Editing a nanobody against Cmr5

A binder at this site has to cover aromatic and aliphatic side chains that lie close beside charged and polar ones, on a mostly helical surface. Burying the first kind can release energy, while burying the second costs energy unless new partners replace the displaced water. The target is the CRISPR type III-B/RAMP module-associated protein Cmr5 from Desulfobacterales, possibly a single domain of it, and the binder is a 115-residue nanobody. All structures and changes in binding described here are computed, and none is measured.

Target sequence: MLKNQKYSDAVFFSINGLANEDKMTAKRYKSLCKRSGGIFRTVGLVQFVTFIEAKGKKEKHYAWLSEHLRTEMDKVGALKSKGTEDYLANIRRLNLPEYMQASRNMLTLLQWHKRIGEILIEGTADDTEGE

Starting nanobody sequence: EVQLVESGGGLVQTGDSLRLSCAASGSETPFVLVAWFRQAPGKQRELVARVFGEDNIAYADFAKVRFTISRDTAKQTVYLQMSSLRPEDTAVYYCAVVDDYGAYWGQGTQVTVSS

Backbone model:
Amino acid sequence: MLKNQKYSDAVFFSINGLANEDKMTAKRYKSLCKRSGGIFRTVGLVQFVTFIEAKGKKEKHYAWLSEHLRTEMDKVGALKSKGTEDYLANIRRLNLPEYMQASRNMLTLLQWHKRIGEILIEGTADDTEGE
Amino acid sequence: EVQLVESGGGLVQTGDSLRLSCAASGSETPFVLVAWFRQAPGKQRELVARVFGEDNIAYADFAKVRFTISRDTAKQTVYLQMSSLRPEDTAVYYCAVVDDYGAYWGQGTQVTVSS
Repeated sequence: MLKNQKYSDAVFFSINGLANEDKMTAKRYKSLCKRSGGIFRTVGLVQFVTFIEAKGKKEKHYAWLSEHLRTEMDKVGALKSKGTEDYLANIRRLNLPEYMQASRNMLTLLQWHKRIGEILIEGTADDTEGE
Repeated sequence: EVQLVESGGGLVQTGDSLRLSCAASGSETPFVLVAWFRQAPGKQRELVARVFGEDNIAYADFAKVRFTISRDTAKQTVYLQMSSLRPEDTAVYYCAVVDDYGAYWGQGTQVTVSS
């Protein structure tokens, strides 16, 4: 209940912040949001964050998702953030119960990205595999 | 599964008003986001108006003065009140909603505004 509102609010804030950004990049971000939950389910938390951050060094829409998820995880109280340079280290320091909870929290955020991105981000995302 | 049915479209003249309705069924959770979009022939679908939560409302520039989005949560219905209609408003109008389980689109209702 309140947990879902906190998550949807955090994601809405991130996506609403893209309103004045480049339209072509926003379409790619929408497509990434549509696919990201599937990637996450396949590779898990550490590998997913590593992948998104590595791609974000060269592709702006991945950089947006990396920054959005980092700030959203902080907002929902799942993982404190100090910028991207410390984020993977913070994930690697989690004990098993913390890691499993952070994984569930990340998946919840990714699902909201897919849902809200589908409605709020202009253009189509149909040049990628659907989820 | 959530299903959305738009109604209230039709042929009207410049300056007329229309009220579009979007009746939702099958949702087990409240809608976090509700929106109206439109698509004119040969153009991309564009946002008209949306409500996030209870009162976070935004409109496209063309709609800010002339259109009002509202909702009746008890009836699970979303409305778009359109006034001072112009030929440029001719389009298929779609409603869209987000709940805890997904994003859903209606089939659309045609609005045609003649000179």

Numbering runs sequentially along each chain and follows no antibody scheme. In the starting model, the binder's CDR2 faces target Ser8, Asp9, Phe12, Asn16 and Leu120. CDR1, CDR3 and two framework residues together cover target Asn4, Trp112, Arg115, Glu118, Ile119 and Leu120. Each variant is compared with the parent sequence, meaning the best one found up to that point.

F52M, in CDR2, is predicted to weaken binding sharply. The binder's Phe52 lies against target Ser8, Asp9 and Phe12, whereas the methionine variant cannot be placed reliably on the target. Methionine is hydrophobic but flexible, so the likely loss is the flat, rigid ring next to Phe12.

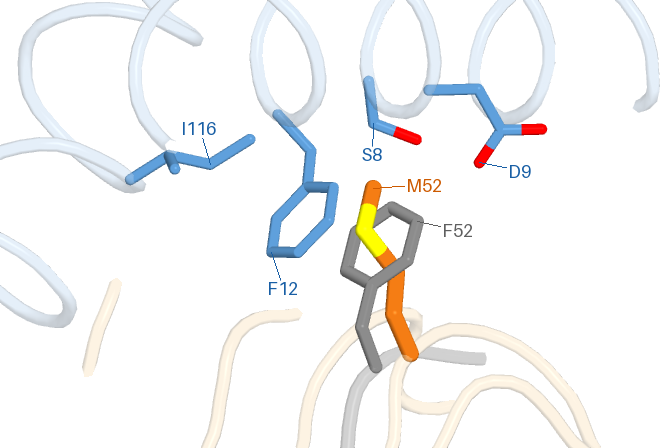
F52M near target Ser8, Asp9, Phe12 and Ile116, with the old side chain in gray, the new one in orange and target residues in blue. Only one of the repeated predictions is pictured each time, with dashes for its possible hydrogen bonds; the discussion ignores those that don't recur across predictions.

With N56G, also in CDR2, the modelled interface deteriorates. The binder's Asn56 rests against target Phe12, and the glycine variant has no dependable binding geometry. Removing the side chain probably uncovers part of that ring, and glycine may also loosen the loop.

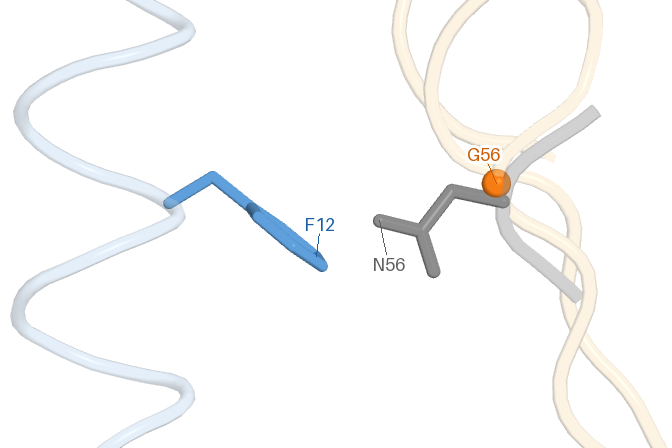
N56G beside target Phe12.

A35L, in CDR1, is computed to be strongly unfavorable. The binder's Ala35 only grazes target Ile119, and with leucine the arrangement of the complex becomes uncertain. A marginal contact need not mean spare room: the larger side chain may crowd either the target or its own neighbors.

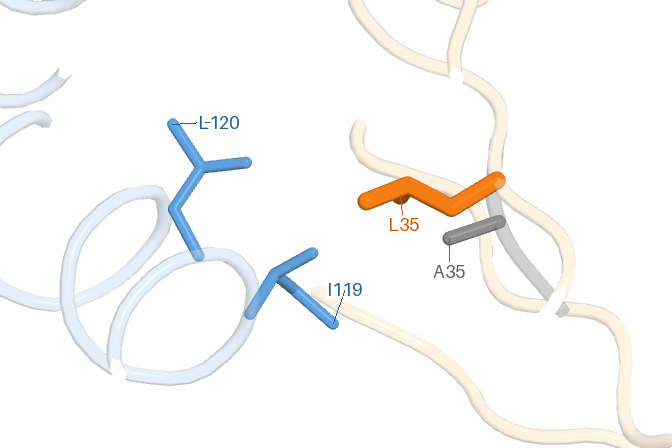
A35L near target Ile119 and Leu120.

F52I is expected to reduce affinity greatly. The phenylalanine's contacts with target Ser8, Asp9 and Phe12 again give way to an unreliable model. Isoleucine is shorter and branches near the backbone. Taken with methionine, it suggests that hydrophobicity alone cannot replace an aromatic ring here.

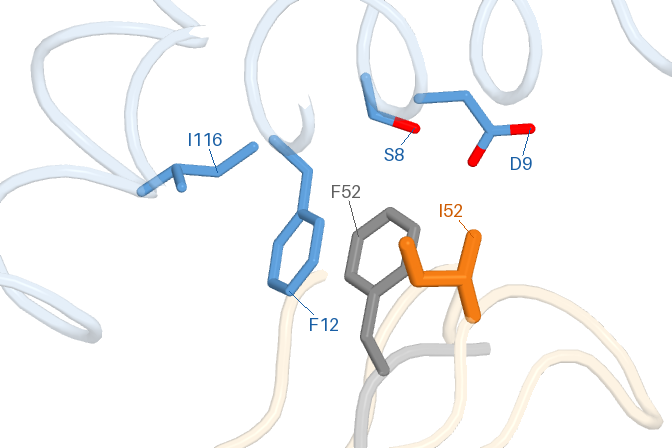
F52I with target Ser8, Asp9, Phe12 and Ile116.

The CDR2 variant R50S is predicted to bind more weakly. The binder's Arg50 lies along target Phe12 and Leu120 and hydrogen bonds to Asn16. No trustworthy placement emerges with serine, which is probably too short to supply either the covering surface or the distant polar contact.

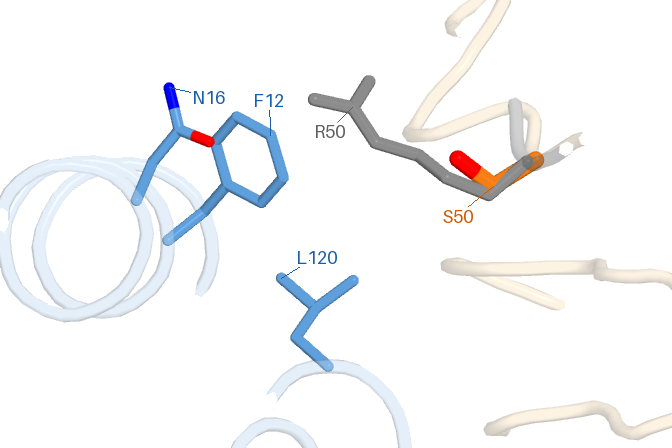
R50S facing target Phe12, Asn16 and Leu120.

P30E, in CDR1, is computed to be unfavorable. Neither proline nor glutamate touches the target consistently, so contacts do not explain the result. One possibility is that proline's restricted backbone helps shape the loop bearing the binder's Val32 and Leu33, which do reach the target.

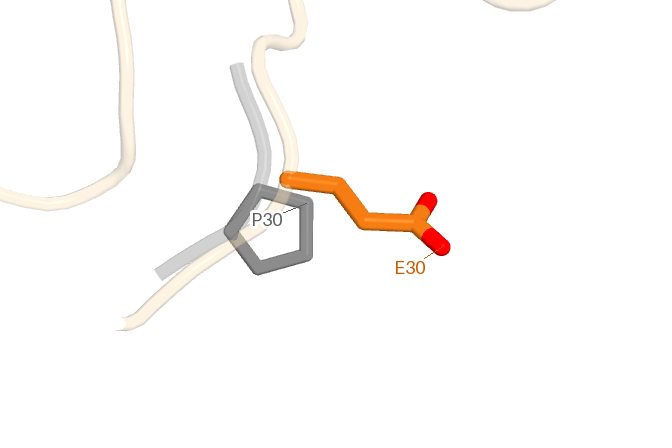
P30E, with no target residue close enough to be drawn.

The modelled interface deteriorates severely with A103D, in CDR3. The binder's Ala103 sits against target Arg115, Glu118 and Ile119, and the aspartate variant leaves the binding geometry unresolved. Although a carboxylate could in principle pair with Arg115, repulsion from Glu118 and the cost of burying a charge beside Ile119 plausibly dominate.

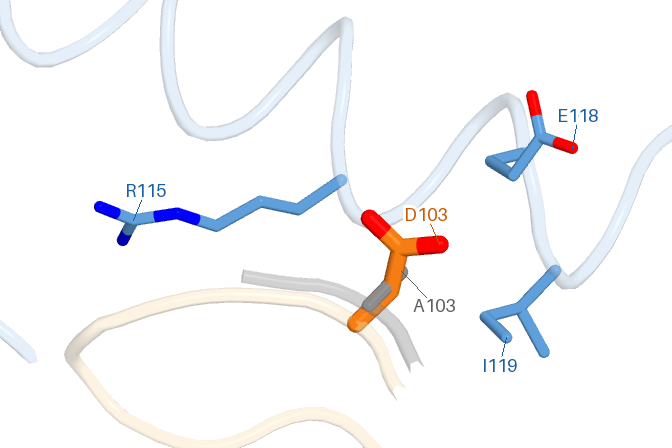
A103D among target Arg115, Glu118 and Ile119.

D100W, in CDR3, is predicted to strengthen binding greatly. The binder's Asp100 touches target Asn4 and Trp112, hydrogen bonds to Asn4, and uses its backbone to hydrogen bond to Arg115. Tryptophan gives up the bond to Asn4 but keeps the other contacts and also reaches target Leu2. A broad indole in place of a charge between Leu2 and Trp112 appears to be worth much more than the lost hydrogen bond. This variant becomes the parent sequence.

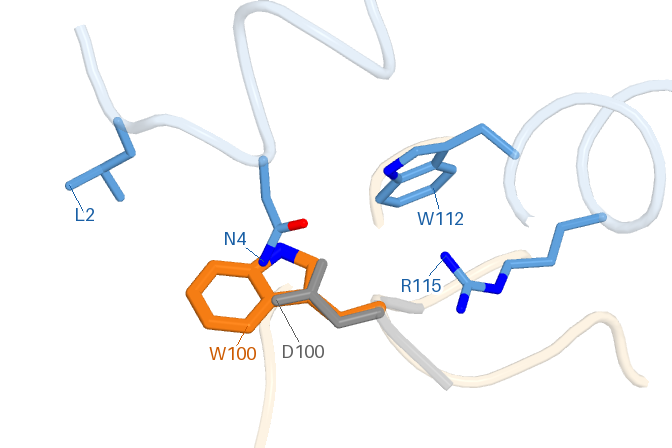
D100W with target Leu2, Asn4, Trp112 and Arg115.

L33I, in CDR1, is expected to reduce affinity substantially. The binder's Leu33 covers target Ile119 and Leu120, while isoleucine meets Ile116 and Leu120 and lets go of Ile119. Elsewhere, binder Ala96 loses contact with target Ile119, and binder Ala103 with Arg115. Since the two side chains are isomers, shape is the likely cause: moving the branch toward the backbone seems to disturb the seating of CDR3 as well.

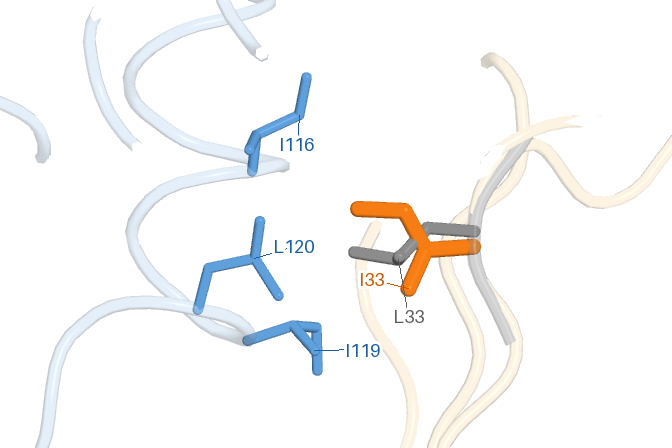
L33I against target Ile116, Ile119 and Leu120.

With F52Y the modelled interface improves. In the current parent sequence, the binder's Phe52 contacts target Asp9 and Phe12. Tyrosine retains both contacts and adds hydrogen bonds to Ser8 and Asp9, involving their backbone as well as their side chains. The ring evidently still suits Phe12, while the hydroxyl finds partners on the polar stretch of helix next to it. The parent sequence now carries F52Y/D100W.

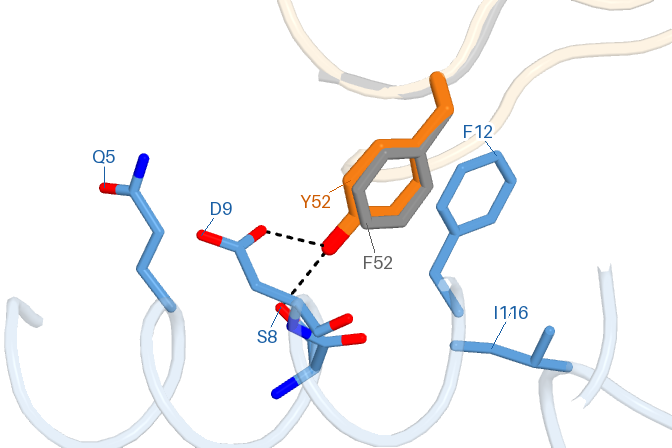
F52Y beside target Ser8, Asp9 and Phe12.

V98P, in CDR3, is predicted to weaken binding drastically. The binder's Val98 lies against target Arg115 and Ile119, and the proline variant has no well-defined position on the target. Proline removes a backbone hydrogen bond donor and restricts the chain, which may distort the base of the loop that presents Trp100.

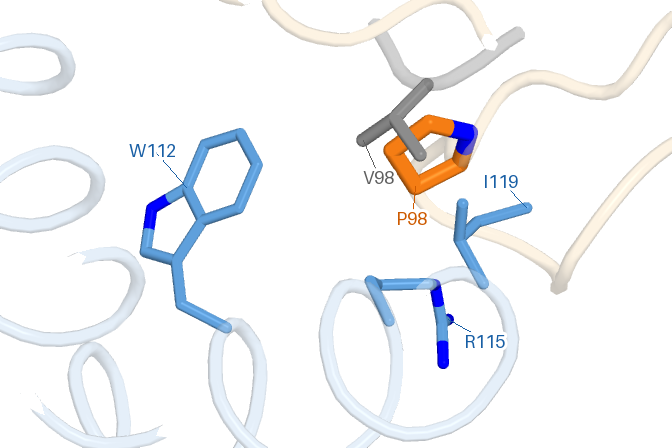
V98P near target Trp112, Arg115 and Ile119.

The R50K variant is predicted to bind more weakly. Lysine keeps the hydrogen bond to target Asn16 but loses arginine's contacts with Phe12 and Leu120. Positive charge and that bond are therefore apparently insufficient. Both this result and the serine one fit a need for arginine's length and flat guanidinium group, which can lie against an aromatic ring.

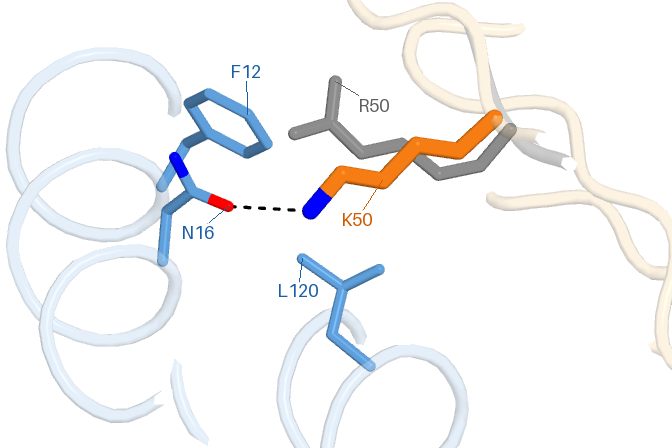
R50K facing target Phe12, Asn16 and Leu120.

G102W, in CDR3, is computed to be unfavorable. Tryptophan, like the glycine it replaces, only skims target Arg115, although the backbone of binder Tyr101 gains a hydrogen bond to that residue. The contacts do not account for the decline. The indole finds little to cover, and the loop may prefer a conformation that glycine adopts more easily.

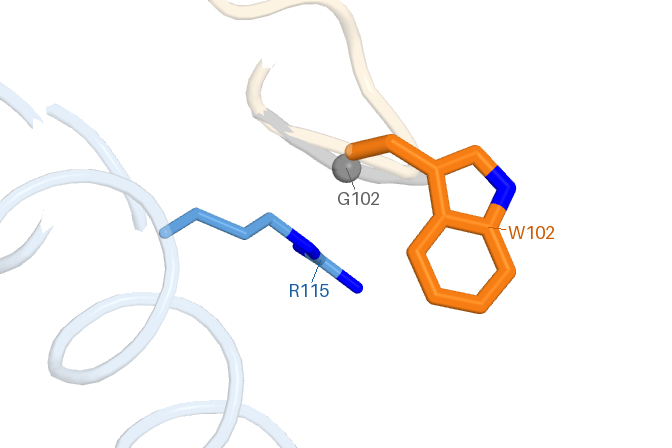
G102W near target Arg115.

Y52Q is expected to reduce affinity markedly. Glutamine still touches target Phe12 but makes none of tyrosine's hydrogen bonds to Ser8 and Asp9. Its neighbors suffer too: binder Arg50 loses Phe12 and its bond to Asn16, and binder Asn56 loses Phe12, while binder Leu33 gains a contact with that ring. A polar group without an aromatic ring seems unable to hold CDR2 in place.

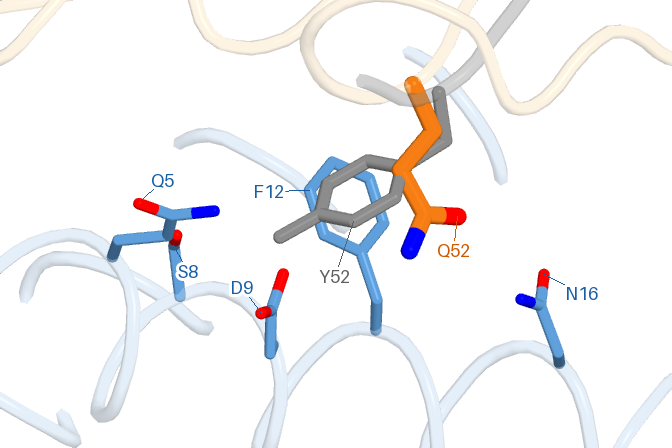
Y52Q with target Ser8, Asp9, Phe12 and Asn16.

Y52W leaves predicted binding about the same. Tryptophan makes contact with target Ser8, Phe12 and Ile116 and hydrogen bonds to Asp9, but lacks tyrosine's bonds to Ser8 and to the target backbone. Extra nonpolar contact plausibly offsets the reduced hydrogen bonding. Across the substitutions at this position, the predictions favor an aromatic ring bearing a hydrogen bond donor. Tyr52 stays in the parent sequence.

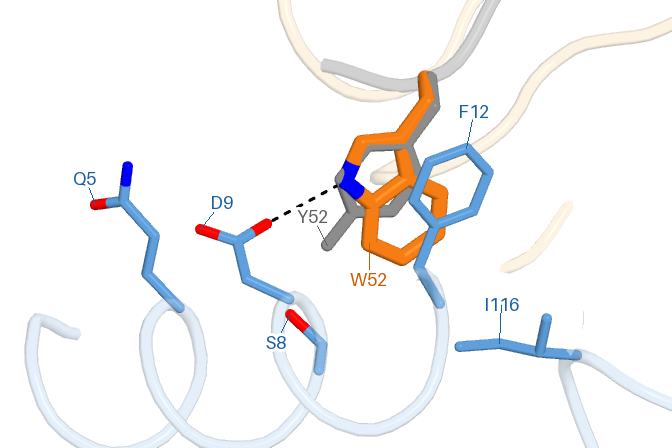
Y52W among target Ser8, Asp9, Phe12 and Ile116.

A103V is expected to enhance affinity. Valine touches the same target residues as alanine, namely Arg115, Glu118 and Ile119. Meanwhile binder Arg50 loses contact with target Leu120, and binder Val98 with Ile119, so the gain cannot be read from new partners. Two added methyl groups probably fit more snugly against Ile119 and the aliphatic stems of the charged residues, without the charge that aspartate brings. The edit joins the parent sequence, giving F52Y/D100W/A103V.

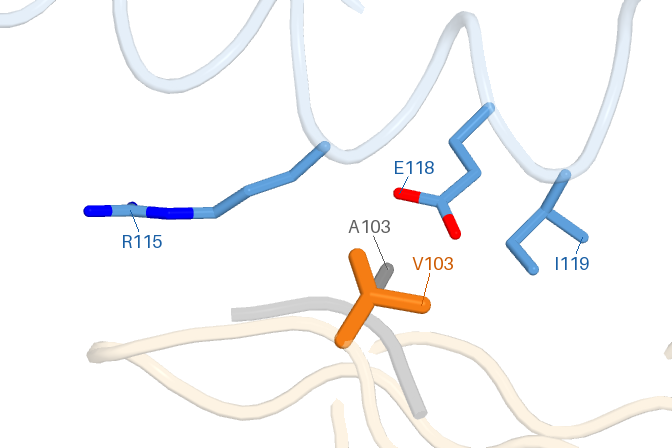
A103V against target Arg115, Glu118 and Ile119.

With Y101Q, in CDR3, the modelled interface is essentially unchanged. Tyrosine and glutamine both make only glancing contact with target Arg115, which suggests that this side chain contributes little directly. The parent sequence keeps Tyr101.

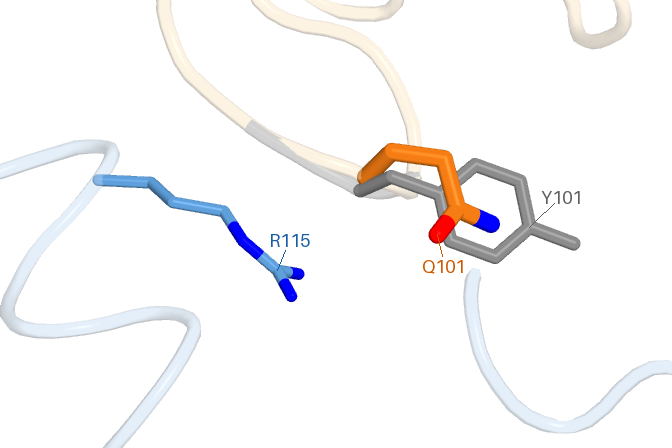
Y101Q near target Arg115.

The best design overall is F52Y/D100W/A103V. It is predicted to bind much more tightly than the starting nanobody, and its interface is modelled with confidence. Each of its three edits improves predicted binding when added singly, with D100W making the largest step.

Final nanobody sequence: EVQLVESGGGLVQTGDSLRLSCAASGSETPFVLVAWFRQAPGKQRELVARVYGEDNIAYADFAKVRFTISRDTAKQTVYLQMSSLRPEDTAVYYCAVVDWYGVYWGQGTQVTVSS

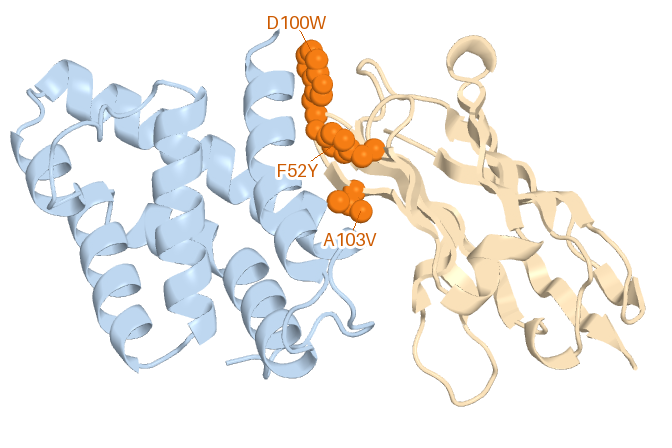
The whole final complex, with the target in pale blue, the binder in pale orange and side chains that differ from the start as orange spheres.

For this target, the predictions favor aromatic side chains at two binder positions. Position 100 does well with tryptophan, which spans target Leu2, Asn4 and Trp112 while its backbone bonds to Arg115. Position 52 calls for a ring against target Phe12 with a donor toward Ser8 or Asp9, and tyrosine and tryptophan serve about equally. Around it, the predictions favor keeping binder Arg50, which covers Phe12 and bonds to Asn16, and binder Asn56, which also meets Phe12.

Around target Arg115, Ile119 and Leu120, the modelled preference is for closely fitting nonpolar side chains: leucine at binder position 33, valine at 98 and 103, and a small alanine at 35. Binder Val32 against target Trp112, and framework Phe37 and Trp105 against Ile119, complete the interface, with Trp105 also bonding to Glu118, though no variant tests these three. Binder position 101 tolerates glutamine.

The predictions argue against nonaromatic residues at binder position 52, shorter side chains at 50 and 56, a negative charge at 103, a shifted branch at 33 and added bulk at 35 or 102. They also favor leaving likely loop-shaping features alone, by keeping Pro30 and not introducing proline at 98.